The starting design was a nanobody directed at a type II toxin-antitoxin system RelE/ParE family toxin from Flavobacteriales. All structures here were computed, and each effect on binding is a judgment drawn from how a structure predictor rated the interface, with nothing measured. Residues are numbered sequentially along each chain.

Target sequence: MFEINILLRAELEVDEIAEYYESLSNGLGTKFFNEYQKYVDTLNTFPFFEEKYNIVRTLSLKKFPYTIHFTVDEINKIVTVYAVTSNYQNPNTTRIKL

Starting nanobody: EVQLVESGGGLVQPGGSLRLSCAASGRTSSIYTMAWFRQAPGQEREFVAGIGLSGRIKLYADSVRGRFTNSRDNSKNTLYLQMNSLRAEDTAVYYCAASTGKSYLLMHREERYDYWGQGTLVTVSS

The nanobody sat on the toxin mainly through two loops. In CDR2, Arg56 and Lys58 paired their backbones with the target strand carrying Ile4 and Ile6, while Leu59 lay against the target's Ile6, Leu8 and Glu11. CDR3 spanned two target helices, with Tyr104 hydrogen-bonded to Gln37 and Asp41 on one, and Arg109 forming a salt bridge to Asp15 on the other.

## Mutant 1: R56M/L105F

R56M/L105F was expected to be a stronger binder than the starting design and became the current lead. In CDR2, Met56 kept the arginine's backbone hydrogen bond to target Ile4 and extended its contact from Met1 to Phe2 and Glu3. In CDR3, Leu105 had touched target Phe33 and Tyr36, whereas Phe105 reached Val14, Asp15, Ala18 and Phe33. Binder Leu106 lost touch with Phe33. The larger ring may have better filled the space between the helices, but neither change was tested alone.

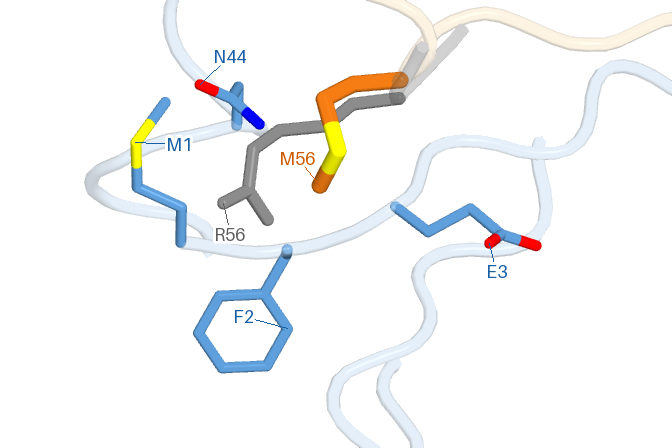
R56M beside target Met1, Phe2, Glu3 and Asn44, with the old side chain gray, the new one orange and target residues blue. Here and below, any dashes link polar atoms that lie close in one sampled model; the text counts only contacts that most of the models share.

## Mutant 2: S99D/Y104R

The CDR3 pair S99D/Y104R was inferior to the current lead by the score. Position 99 had no consistent target contact with either residue. Tyr104 had rested on target Phe33 and Gln37 and hydrogen-bonded to Asp41, but arginine only grazed Thr30. Binder Phe105 also lost most of its contacts, while Leu106 gained some. A flexible, charged chain probably could not anchor the loop as the tyrosine had.

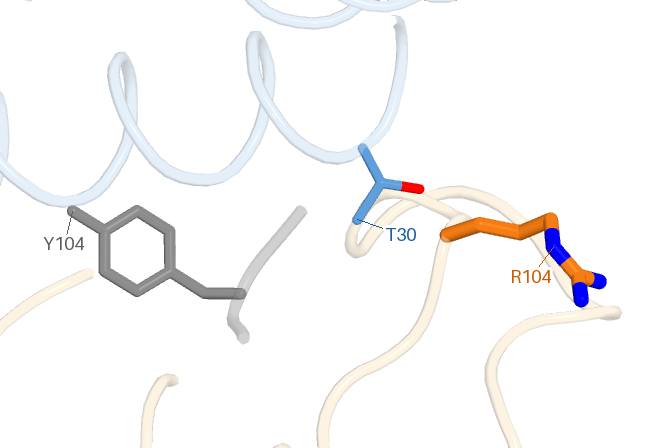
Y104R with target Thr30, the old binder laid onto the new pose.

## Mutant 3: L59F

With L59F, the nanobody was expected to be a weaker binder. This CDR2 leucine had touched target Leu8 and Glu11. Phenylalanine kept Glu11 but exchanged Leu8 for Ile6, and binder Phe105 lost target Val14. Since both side chains are hydrophobic, shape was the likely difference.

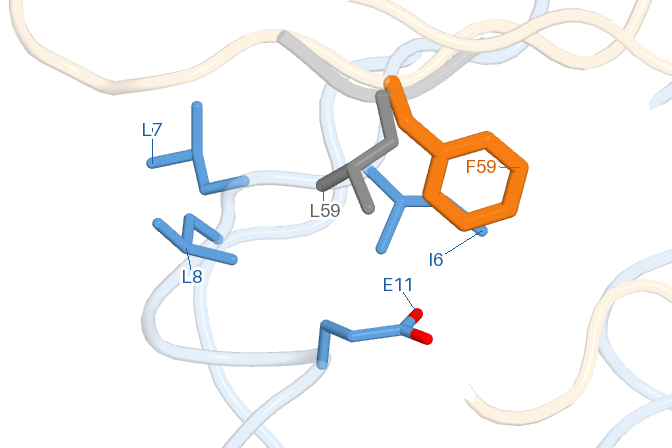
L59F among target Ile6, Leu7, Leu8 and Glu11.

## Mutant 4: Y32L/L106T

Y32L/L106T scored about level with the current lead and was not kept. The binder's Tyr32, in CDR1, had only brushed target Gln37, and leucine made no lasting contact. In CDR3, Thr106 gave up a backbone hydrogen bond to target Glu11 but touched Glu11, Val14 and Phe33 as well as Asp15. Binder Tyr104 traded target Gln37 and Asp41 for Ala18 and Glu19. Gains and losses apparently balanced.

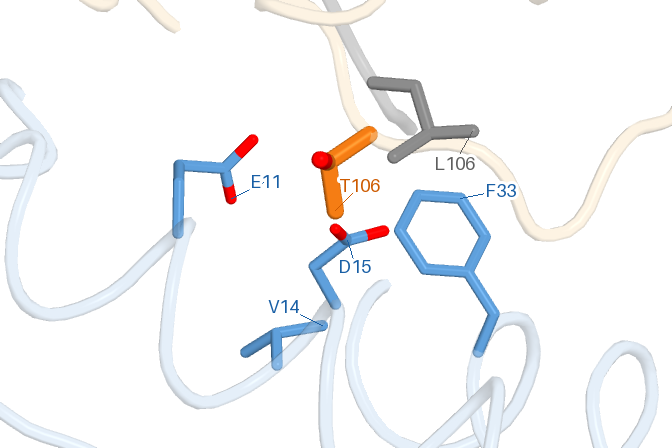
L106T with target Glu11, Val14, Asp15 and Phe33.

## Mutant 5: H108S

The single change H108S was superior by the score and joined R56M/L105F in the current lead. The CDR3 histidine had leaned on target Leu8, Glu11 and Leu12. Serine surrendered that packing and hydrogen-bonded to Glu11 through both backbone and side chain. A small hydroxyl-bearing residue probably let the loop settle around the carboxylate, which seemed to matter more than covering the leucines.

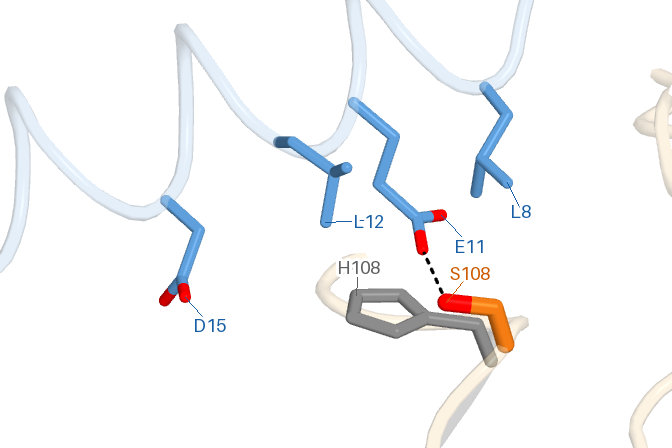
H108S with target Leu8, Glu11, Leu12 and Asp15.

## Mutant 6: S108I

At the same position, S108I was expected to give a much weaker binder. Isoleucine touched target Leu8 but lost the serine's hydrogen bonds to Glu11, and binder Leu59 came away from target Leu7 and Leu8. New contacts elsewhere, including a salt bridge from binder Arg109 to target Glu19, did not compensate. The result suggested that this site favored a compact hydrogen-bond donor over hydrophobic bulk.

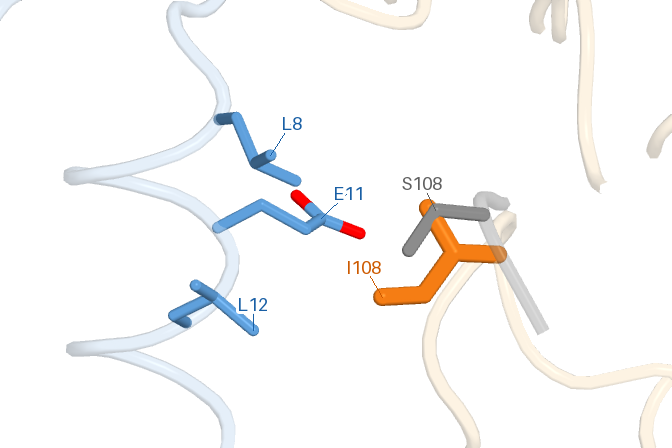
S108I near target Leu8, Glu11 and Leu12.

## Mutant 7: K58S/F105D

K58S/F105D was far inferior by the score, and the nanobody could not be placed reliably on the toxin. In the current lead, Lys58 formed a salt bridge with target Glu3, and Phe105 covered target Val14, Asp15, Ala18 and Phe33. Serine removed the positive charge, while aspartate would have brought a negative one to a largely nonpolar patch beside Asp15. Either could have been responsible.

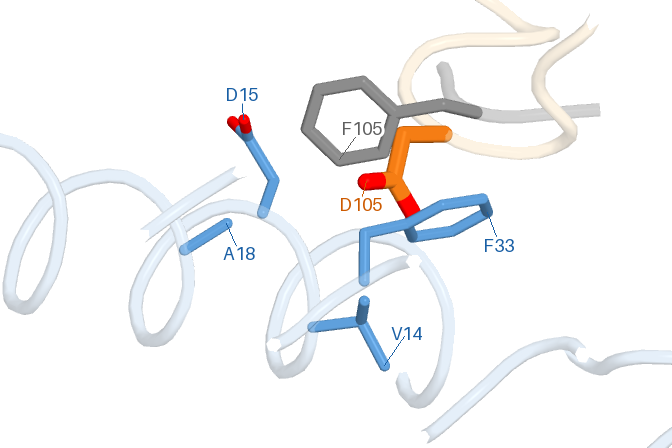
F105D with target Val14, Asp15, Ala18 and Phe33, the mutant laid onto the earlier design's pose.

## Mutant 8: I57A/L59G

Shortening two CDR2 side chains with I57A/L59G was expected to make a much weaker binder. Ile57 had lain against target Ile4, and Leu59 against Ile6, Leu7, Leu8 and Glu11. No trustworthy arrangement emerged for the mutant. The backbone pairing may have depended on this nonpolar support, and glycine could also have loosened the binder's strand.

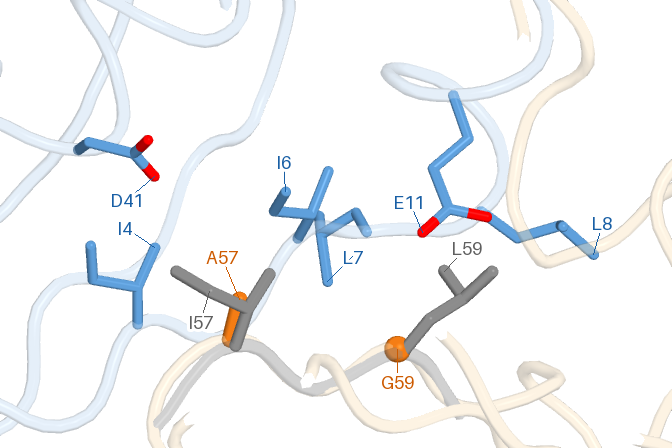
I57A/L59G with target Ile4, Ile6, Leu7, Leu8, Glu11 and Asp41.

## Mutant 9: M56R/Y104G

M56R/Y104G, which restored the original CDR2 arginine and removed a CDR3 ring, was far inferior by the score. Arg56 kept the backbone bond to target Ile4 and touched Met1 and Asn44, but not Phe2 or Glu3. Gly104 retained none of the tyrosine's contacts with target Ile6, Gln37 and Asp41, and binder Phe105 lost target Asp15 and Ala18. Both loops gave up contacts, so this mutant alone could not apportion the cost.

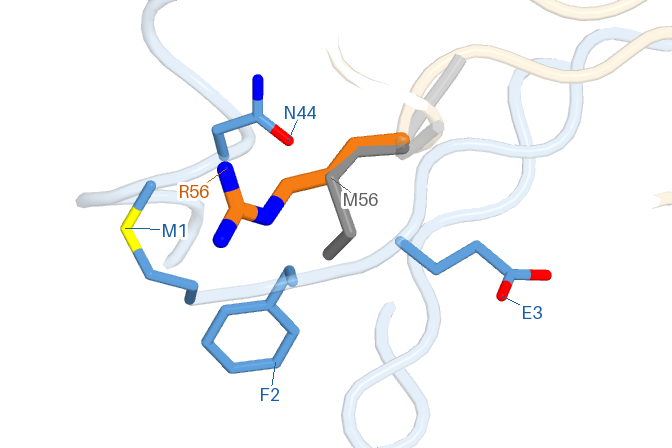
M56R beside target Met1, Phe2, Glu3 and Asn44.

## Mutant 10: F105Y

F105Y left predicted binding essentially unchanged, and phenylalanine stayed in the current lead. The tyrosine still met target Asp15, Ala18 and Phe33, adding a hydrogen bond to Asp15 while losing Val14. The shared aromatic ring seemed to do the work. An added hydrogen bond need not help, because its partners must first give up bonds to water.

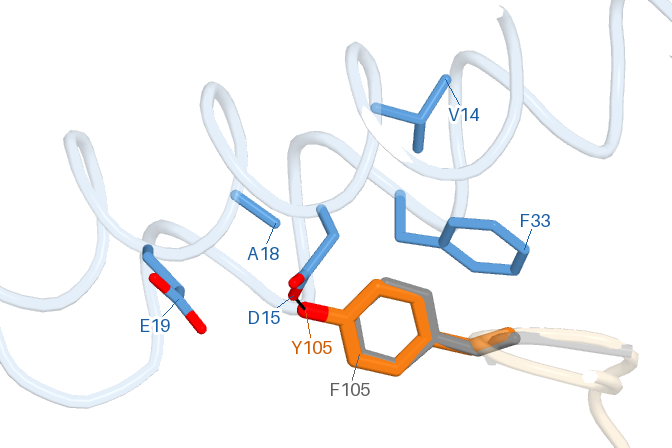
F105Y among target Val14, Asp15, Ala18, Glu19 and Phe33.

## Mutant 11: Y104G

On its own, Y104G was expected to yield a much weaker binder. Where tyrosine had pressed against target Ile6 and Gln37 and hydrogen-bonded to Asp41, glycine only skimmed Glu11 and Gln37. Removing this side chain was therefore enough for a large predicted loss even with binder Met56 present. Lost packing, the missing hydroxyl and a more flexible CDR3 may all have contributed.

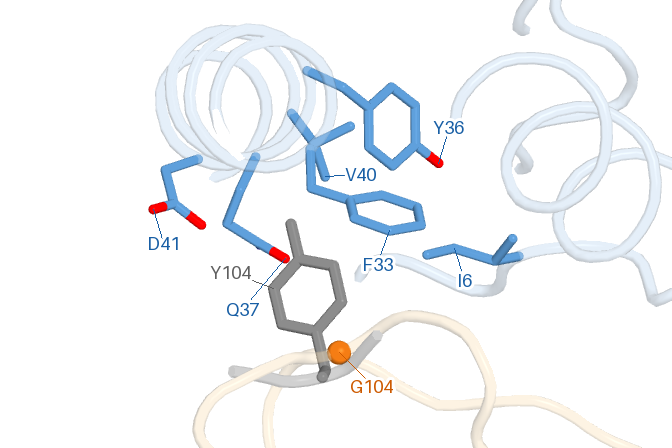
Y104G with target Ile6, Phe33, Tyr36, Gln37, Val40 and Asp41.

## Mutant 12: Y32F/I57L

By the score, Y32F/I57L was far inferior to the current lead. Binder position 32 lost its faint contact with target Gln37. Leu57 met target Ile6 instead of Ile4, and binder Leu59 lost target Leu7. Isoleucine's beta branch may have suited the paired strand better, but the changes were not separated, and such modest shifts hardly explain so large a drop.

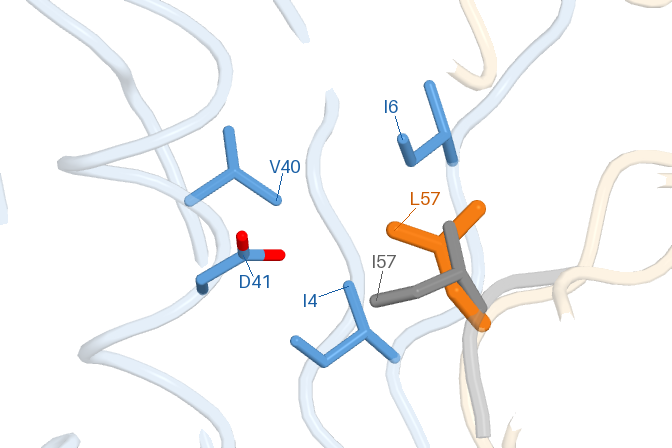
I57L near target Ile4, Ile6, Val40 and Asp41.

## Mutant 13: K58E/L106W

The K58E/L106W mutant was expected to be a much weaker binder, and its position on the toxin was uncertain. Glutamate replaced the lysine that had paired with target Glu3, plausibly turning attraction into repulsion. In CDR3, tryptophan may have been too bulky where Leu106 had touched target Asp15. Neither explanation was tested separately.

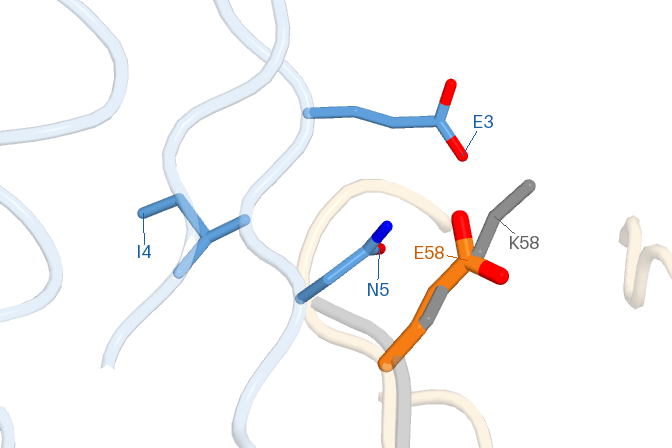
K58E beside target Glu3, Ile4 and Asn5.

## Mutant 14: L59H/Y104W

L59H/Y104W came out far inferior by the score, with no dependable model of the complex. Histidine put a polar ring where Leu59 had met the target's nonpolar Ile6, Leu7 and Leu8. Tryptophan kept position 104 aromatic, but it was larger and lacked the hydroxyl suited to target Asp41. Both loops may have fitted less well.

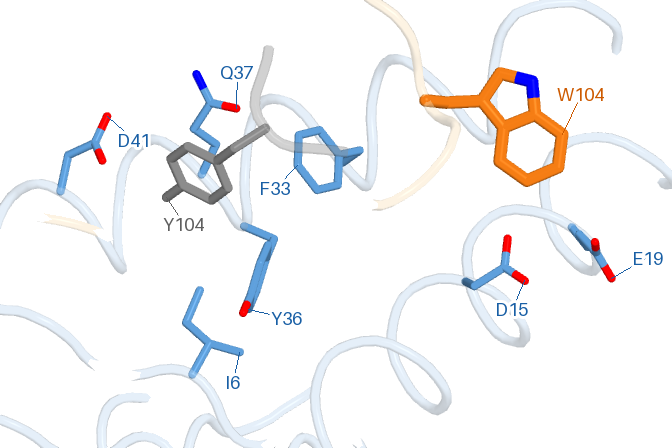
Y104W with target Ile6, Asp15, Glu19, Phe33, Tyr36, Gln37 and Asp41, the mutant laid onto the earlier design's pose.

## Mutant 15: L59F/S108W

Introducing two aromatic residues through L59F/S108W was expected to produce a much weaker binder. Phe59 lost target Leu7 and Leu8. Trp108 reached target Leu8 and Leu12 and hydrogen-bonded to Asp15, but the bonds from binder Ser108 and Met107 to target Glu11 disappeared, as did binder Arg109's salt bridge to Asp15. Although binder Phe47 and Tyr60 gained contacts, these apparently could not replace the polar network. L59F had already been unfavorable alone, so tryptophan's share was unclear.

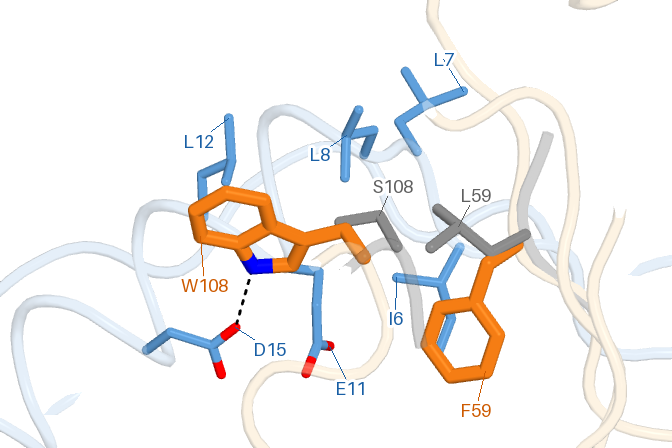
L59F/S108W with target Ile6, Leu7, Leu8, Glu11, Leu12 and Asp15.

## Mutant 16: L59H/Y104N

L59H/Y104N was inferior by the score. His59 kept target Ile6 and Glu11 and added a hydrogen bond to the latter, but lost Leu7 and Leu8. Asn104 made only glancing contact with target Phe33 and Gln37, and was probably too short to reach Asp41. The new polar bond seemed a poor exchange for what both positions gave up.

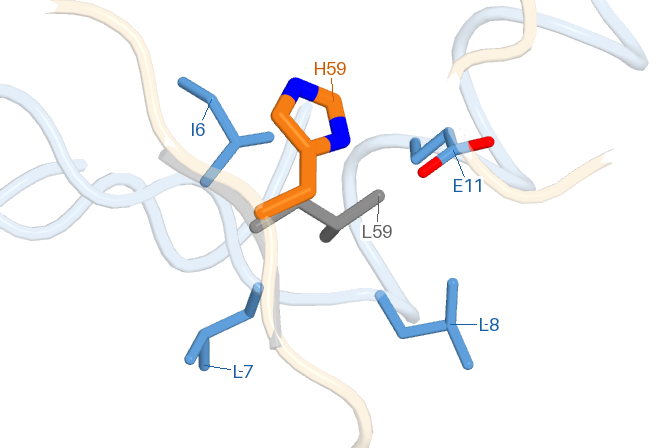
L59H among target Ile6, Leu7, Leu8 and Glu11.

## Mutant 17: L53R/L106R

L53R/L106R was expected to be a stronger binder and became the current lead. Position 53, in CDR2, had no consistent target contact before or after. Arg106 preserved the leucine's contact with target Asp15 and added salt bridges to Asp15 and Glu19, while binder Phe105 lost Asp15. Charge pairing with this acidic helix face was the likeliest explanation, although a longer-range effect of Arg53 could not be excluded.

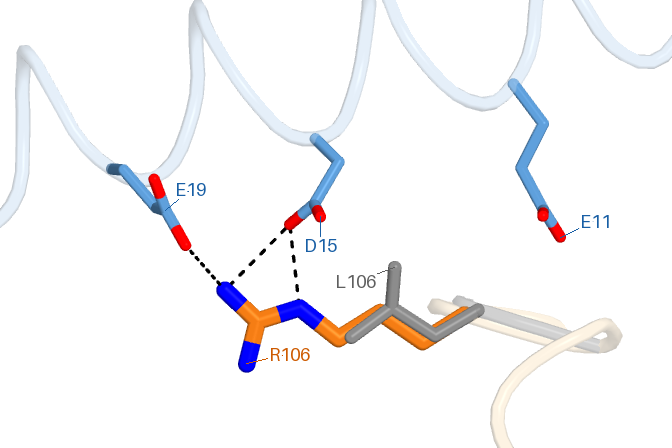
L106R with target Glu11, Asp15 and Glu19.

## The final design and what the target favored

The best design overall carried L53R/R56M/L105F/L106R/H108S. It was far superior to the starting nanobody by the score, and its interface was predicted with confidence.

Final nanobody: EVQLVESGGGLVQPGGSLRLSCAASGRTSSIYTMAWFRQAPGQEREFVAGIGRSGMIKLYADSVRGRFTNSRDNSKNTLYLQMNSLRAEDTAVYYCAASTGKSYFRMSREERYDYWGQGTLVTVSS

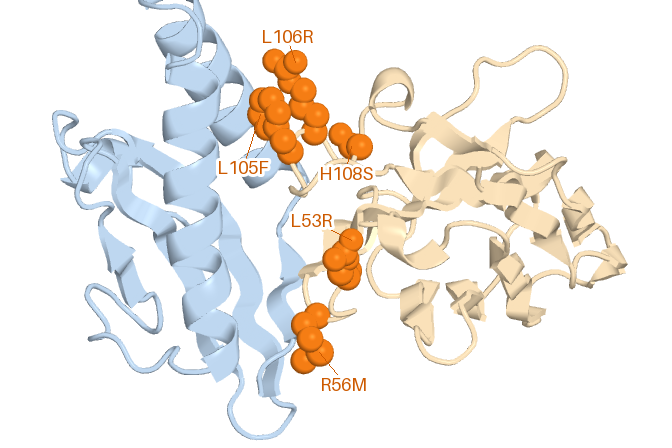
The whole final complex, with the target pale blue, the binder pale orange and the side chains that differ from the start as orange spheres.

Along the target's strand, the predictions favored a CDR2 that paired its backbone with Ile4 and Ile6 and supported that pairing with fitting side chains. These were Met56 over the target's N-terminus, Ile57 against Ile4, positive Lys58 opposite Glu3, and Leu59 against Leu7 and Leu8. Every mutant that altered binder position 57, 58 or 59 scored lower, though only L59F was tested alone.

On the helices, they favored tyrosine at binder position 104, reaching target Gln37 and Asp41, and phenylalanine or tyrosine at 105, over target Ala18 and Phe33. The target's acidic row of Glu11, Asp15 and Glu19 was best met by hydrogen-bond donors and positive charge: the binder's small Ser108 and the Met107 backbone for Glu11, and its Arg106 and Arg109 further along the helix.

The predictions argued against removing the ring at binder position 104, putting a ring at 59, or placing bulk at 108. Less directly, since the evidence came from paired changes, they also disfavored acidic residues at 58 and 105, close to the target's own carboxylates.